Mutating a minibinder against a DUF4258 domain-containing protein

The target is a DUF4258 domain-containing protein, or possibly one domain of it: MLNQEERIKETLTQPRIIKRSNYIETVLLYYRLYGQTPVTRKYLLVVQITNSIGYVKTAFYTDRIKKGETIWEK

The starting design is a 76-residue minibinder: SNPDDDDDEEEIRIFIALVRSIRSQVEEARNNPRLRRSLRRLLRQIIRKLREIIERTGNEAARTALRLAERVLRQL

The site combines hydrophobic strand residues of the target, including Leu29, Leu45, Val47, Ile49 and Phe60, with loops carrying Tyr23, Ile24 and the basic Arg64, Lys66 and Lys67. The binder meets it with two helices. All structures and outcomes here come from computation, and none has been measured. Each trial mutates the best design so far, the incumbent, and is compared with it.

1. What does P3D/F15G do in helix 1? Prediction: it stabilizes the complex and becomes the incumbent. Asp3 rests against target Lys67, where proline had no lasting contact, and binder Asp6 gains contact with target Arg64. Gly15 gives up the phenylalanine's packing against target Tyr23 and Ile24. An acid may suit the basic loop, but neither mutation can be credited alone.

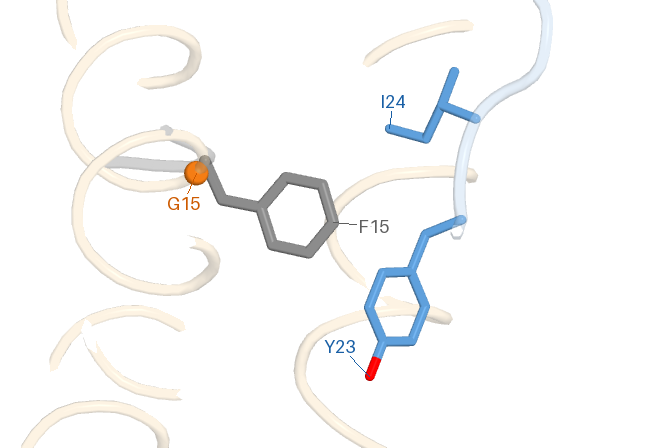
F15G beside target Tyr23 and Ile24, with the old side chain gray, the new one orange and target residues blue. Dashes in these pictures mark polar contacts in a single prediction; the text goes by what most predictions agree on, which may be fewer bonds.

2. How does I46A fare in helix 2? Prediction: it is far inferior by the score. Both side chains only graze target Ile24, although binder Ile53 loses contact with target Tyr23. The direct contacts explain little; Ile46 may support the binder's own helical packing.

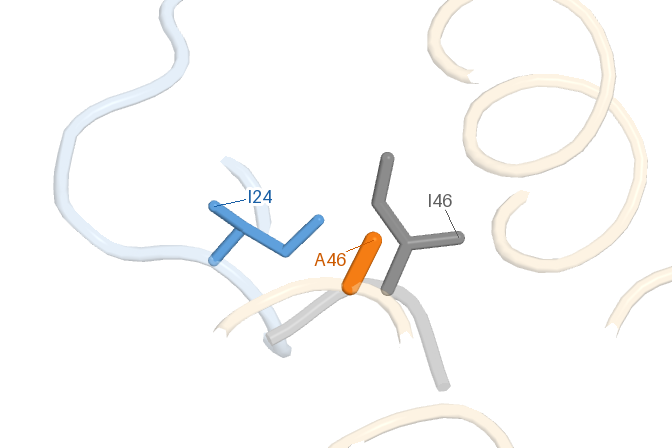
I46A beside target Ile24.

3. What follows from R34A, earlier in helix 2? Prediction: the design is about as likely to bind, by the model, and the incumbent stays. Alanine touches target Ile53 as arginine does, suggesting that neither length nor charge is needed here.

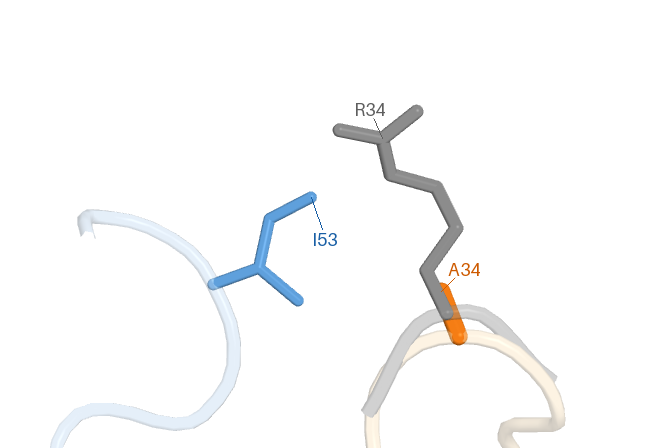
R34A beside target Ile53.

4. What about E11L/R56K, one mutation in each helix? Prediction: the pair greatly destabilizes the complex. Leu11 still lies against target Tyr23 but cannot make the glutamate's salt bridge to target Lys66. Lys56 loses the arginine's hydrogen bond to that same tyrosine. Either loss could contribute.

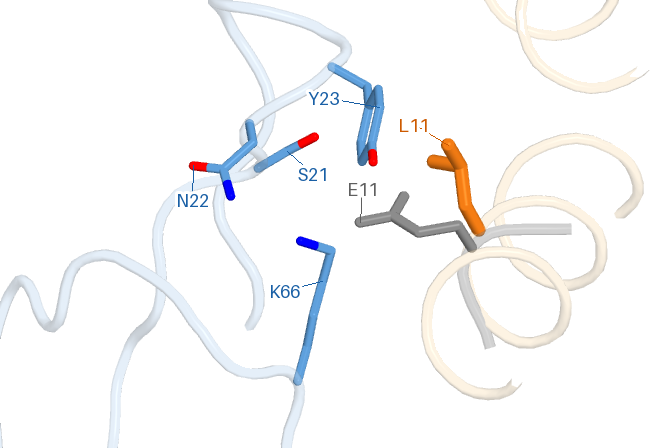
E11L with target Ser21, Asn22, Tyr23 and Lys66.

5. What happens with L42A in helix 2? Prediction: binding is far less likely, by the model. Leu42 reaches target Ile24, Ile49 and Val56, whereas alanine reaches only the first. Helix 1 gains some contacts, but binder Ile14 leaves target Phe60. A methyl group is probably too small to cover this hydrophobic patch.

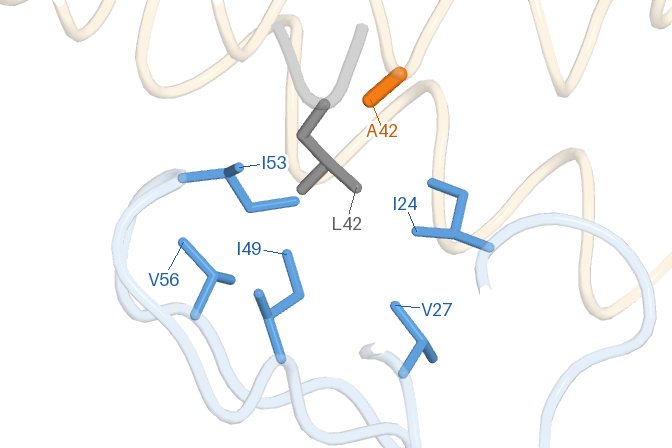
L42A with target Ile24, Val27, Ile49, Ile53 and Val56.

6. How does Q45S compare, a turn further along? Prediction: it is inferior by the score. Serine, like glutamine, contacts target Ile24, and binder Ile46 now settles against that residue too. These contacts do not account for the decline.

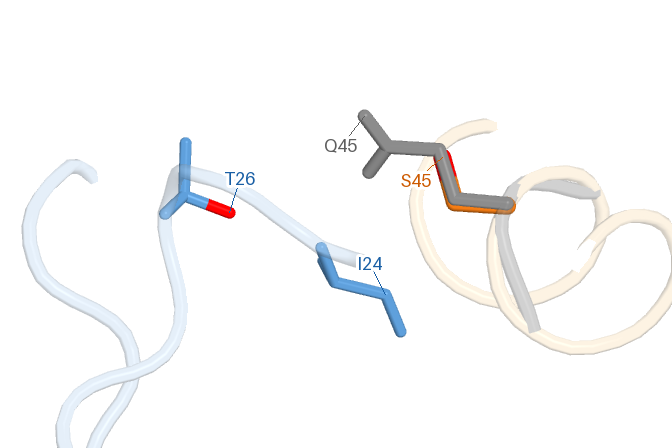
Q45S beside target Ile24 and Thr26.

7. What is the effect of E11R/E52D? Prediction: by the model, this design is far less likely to bind. It cannot be placed reliably on the target, so its new contacts are unknown. In the incumbent, Glu11 pairs with target Lys66, while Glu52 in helix 2 only brushes target Tyr23. Reversing the charge beside a lysine is a plausible cause, though it is not isolated.

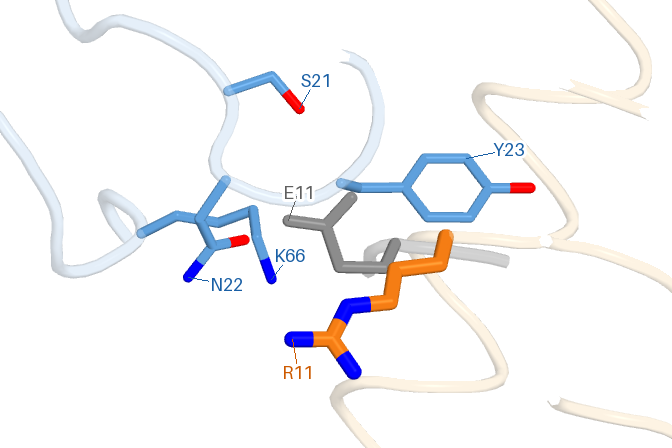
E11R with target Ser21, Asn22, Tyr23 and Lys66.

8. Where does L18F/R34M lead? Prediction: it is far inferior by the score, with no dependable binding arrangement. In the incumbent, Leu18 in helix 1 sits against target Val47, and Arg34 against target Ile53. Since position 34 tolerates alanine, suspicion falls on the phenylalanine, whose rigid ring may crowd the target's strands.

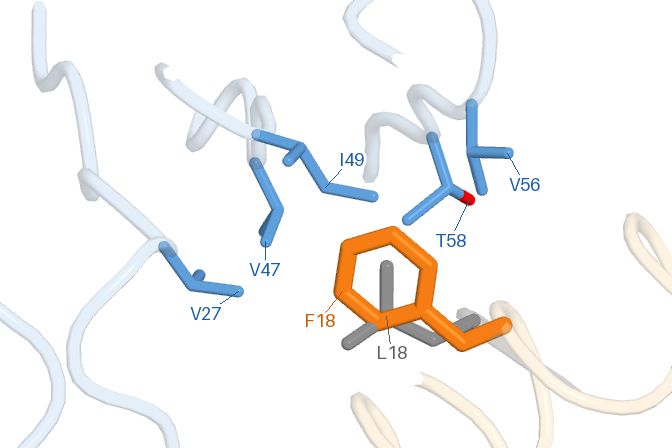
L18F with target Val27, Val47, Ile49, Val56 and Thr58.

9. What comes of S24G/K49P, in helices 1 and 2? Prediction: the complex is destabilized. Binder position 24 has no persistent target contact either way, and Pro49 keeps the lysine's contact with target Tyr23. Binder Asp8 and Glu11 even regain hydrogen bonds, while Gln45 leaves target Ile24. The cost may lie in the fold, since flexible glycine and proline, which lacks a backbone NH, both tend to weaken helices.

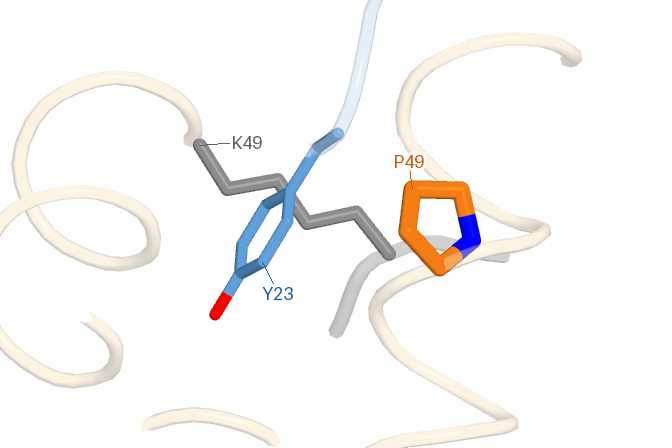
K49P beside target Tyr23.

10. What does E11N do on its own? Prediction: it strongly destabilizes the complex. Asn11 stays against target Tyr23, but the salt bridge to target Lys66 becomes a hydrogen bond. Binder Asp7 picks up a bridge to that lysine, while helix 2 loses some packing. Position 11 appears to need glutamate's charge, its reach, or both.

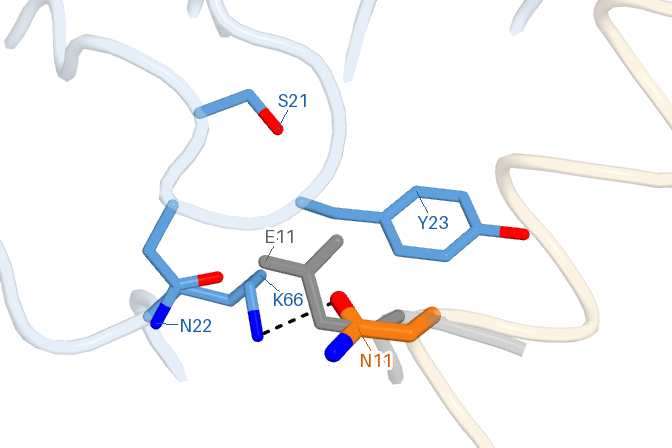
E11N with target Ser21, Asn22, Tyr23 and Lys66.

11. How does the design respond to D6K/L42Y? Prediction: it is less likely to bind, by the model. Lys6 in helix 1 touches target Arg64 without the aspartate's salt bridge. Tyr42 keeps target Ile24 and Ile49 but loses Val56. Elsewhere, binder Glu11 loses its bridge to target Lys66. Charge repulsion at position 6 or an ill-fitting ring at 42 could be responsible.

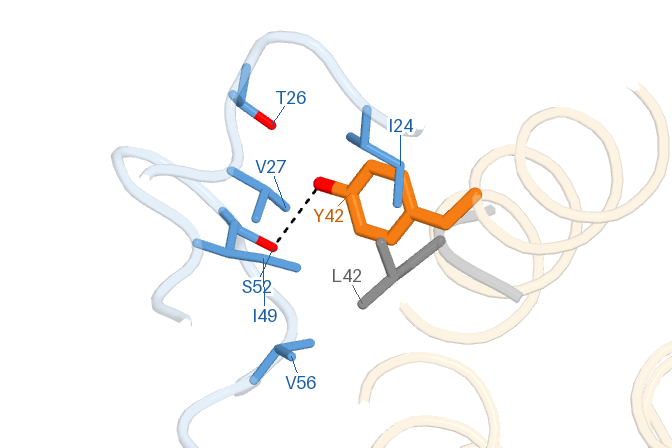
L42Y with target residues including Ile24, Ile49 and Val56.

12. What results from E10K/L42K? Prediction: the pair is far inferior by the score, and its placement is too uncertain to assign contacts. The incumbent's Glu10, in helix 1, hydrogen-bonds to target Thr62 and touches target Lys66. One new lysine would therefore approach a basic loop and the other Leu42's hydrophobic patch, both probably poor settings for a positive charge.

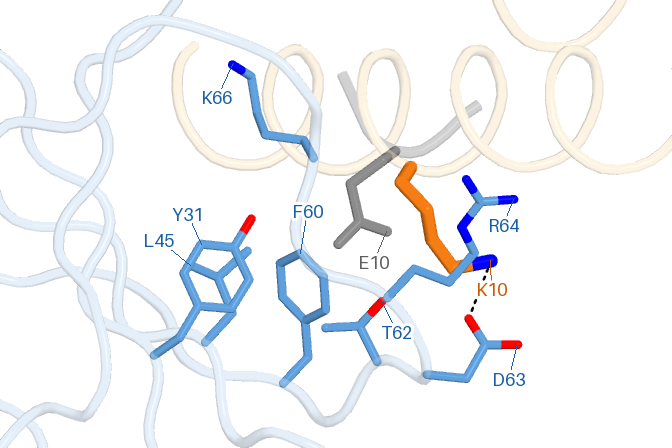
E10K with target residues including Tyr31, Thr62, Arg64 and Lys66.

13. What does D6A do alone? Prediction: it stabilizes the complex and is carried forward in the new incumbent. Ala6 still rests against target Arg64, although the salt bridge is gone and binder Glu10 no longer touches target Lys66. No new contact explains the gain. Alanine may favor the helix or ease repulsion within this very acidic stretch of the binder.

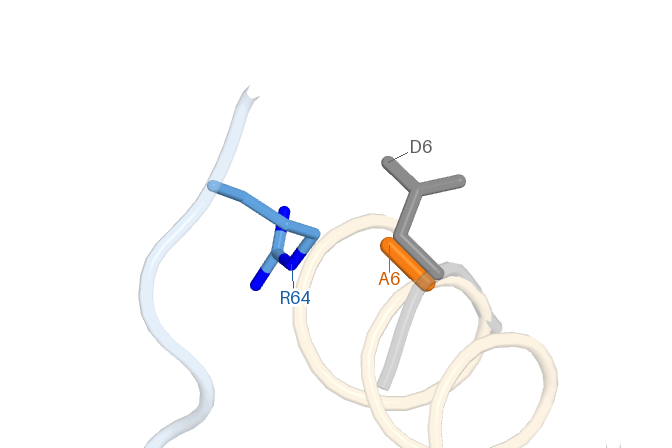
D6A beside target Arg64.

14. How does E10Q/K49A fare? Prediction: it is superior by the score and becomes the incumbent. Gln10 keeps the glutamate's hydrogen bonds to target Tyr31 and Thr62, adds one to the backbone of target Arg64, and meets target Leu45. Its amide can donate hydrogen bonds, which a carboxylate cannot. Ala49 touches target Ile24 as well as Tyr23, and binder Asp8 and Glu11 regain hydrogen bonds to target Tyr23 and Ser21, respectively. Either mutation, or both, may supply the benefit.

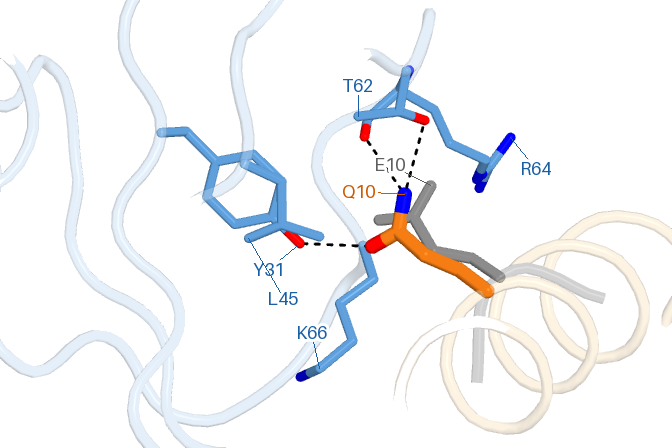
E10Q with target Tyr31, Leu45, Thr62, Arg64 and Lys66.

15. What about D3E/D7I, near the start of helix 1? Prediction: binding becomes less likely, by the model. Glu3 forms a salt bridge with target Lys67, which Asp3 hardly reaches. Ile7 merely touches that lysine, whereas Asp7 bonds to its backbone and bridges to both it and target Arg64. The new ion pair seemingly cannot replace this polar network.

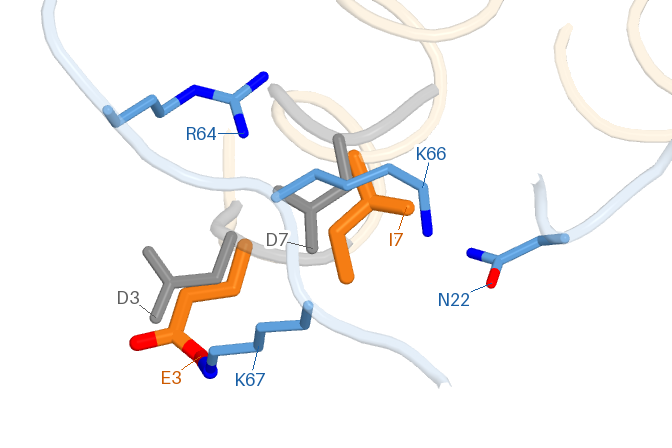
D3E/D7I with target Asn22, Arg64, Lys66 and Lys67.

16. What follows from R34A/L39H in helix 2? Prediction: the design is about level by the score, and the incumbent remains. Neither original residue now holds a regular contact with the target. Ala34 and His39 only skim target Ile53 and Val56, respectively, and binder Gln45 loses a hydrogen bond to target Thr26. Both mutated positions appear peripheral.

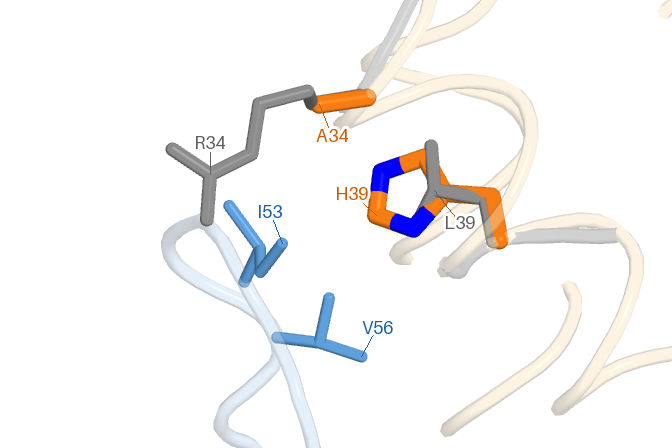
R34A/L39H beside target Ile53 and Val56.

17. How does I14V/R34A compare? Prediction: the stability of the complex is essentially unchanged, and the pair is not adopted. Val14 in helix 1 is one carbon smaller than isoleucine but meets the same target residues, Leu29, Leu45, Val47 and Phe60. Ala34 again just brushes target Ile53. Either branched hydrophobic side chain seems adequate at position 14.

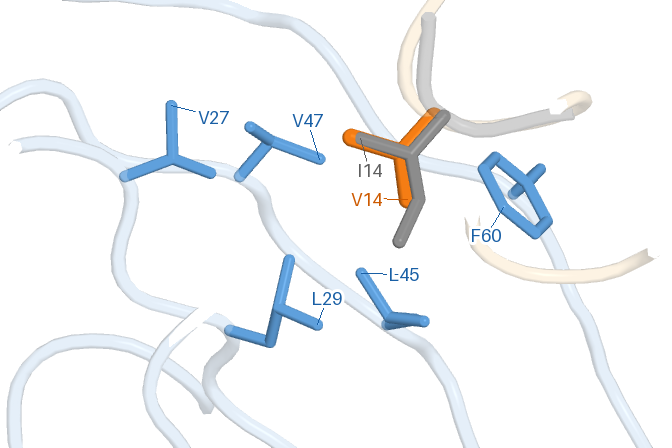
I14V with target Val27, Leu29, Leu45, Val47 and Phe60.

The best design overall is the incumbent from trial 14, carrying P3D/D6A/E10Q/F15G/K49A. It is far superior to the start by the score, and its interface is predicted with confidence.

Its sequence is: SNDDDADDEQEIRIGIALVRSIRSQVEEARNNPRLRRSLRRLLRQIIRALREIIERTGNEAARTALRLAERVLRQL

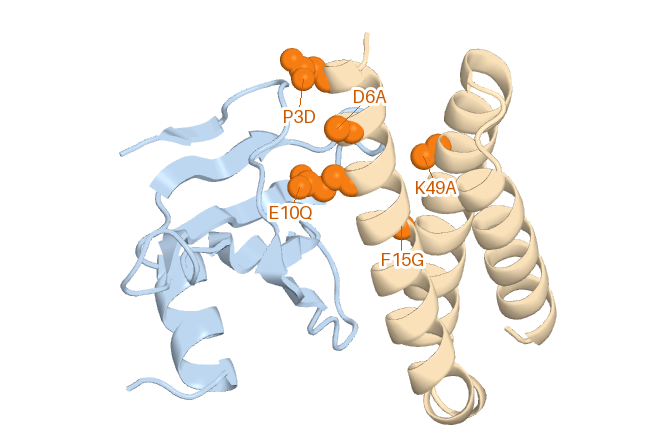
The whole final complex, with the target pale blue, the binder pale orange and side chains that differ from the start shown as orange spheres.

Against the target's basic loop, the predictions favor precisely placed acids: binder Glu11 for target Lys66, and probably Asp7 for target Arg64 and Lys67. Not every nearby acid helps. Alanine is preferred to aspartate at binder position 6 despite the lost salt bridge, and the best design has a neutral, hydrogen-bonding glutamine at 10.

Over the target's strands, the predictions favor medium-sized aliphatic side chains on the binder: isoleucine or valine at 14, leucine at 42 and probably leucine at 18. Around target Tyr23 and Ile24, they favor keeping binder Gln45 and Ile46, while Ala49 and Ile53 supply packing and Asp8 and Arg56 hydrogen-bond to the tyrosine. Small residues at binder positions 15 and 49 are compatible with improvement, though each arrives with another mutation.

The clearest changes to avoid in the binder are replacing Glu11 and trimming Leu42 or Ile46 to alanine. Paired mutations also caution, less decisively, against positive charges facing the basic loop, aromatic rings at 18 or 42, lysine at 42, and helix-breaking residues at 24 and 49.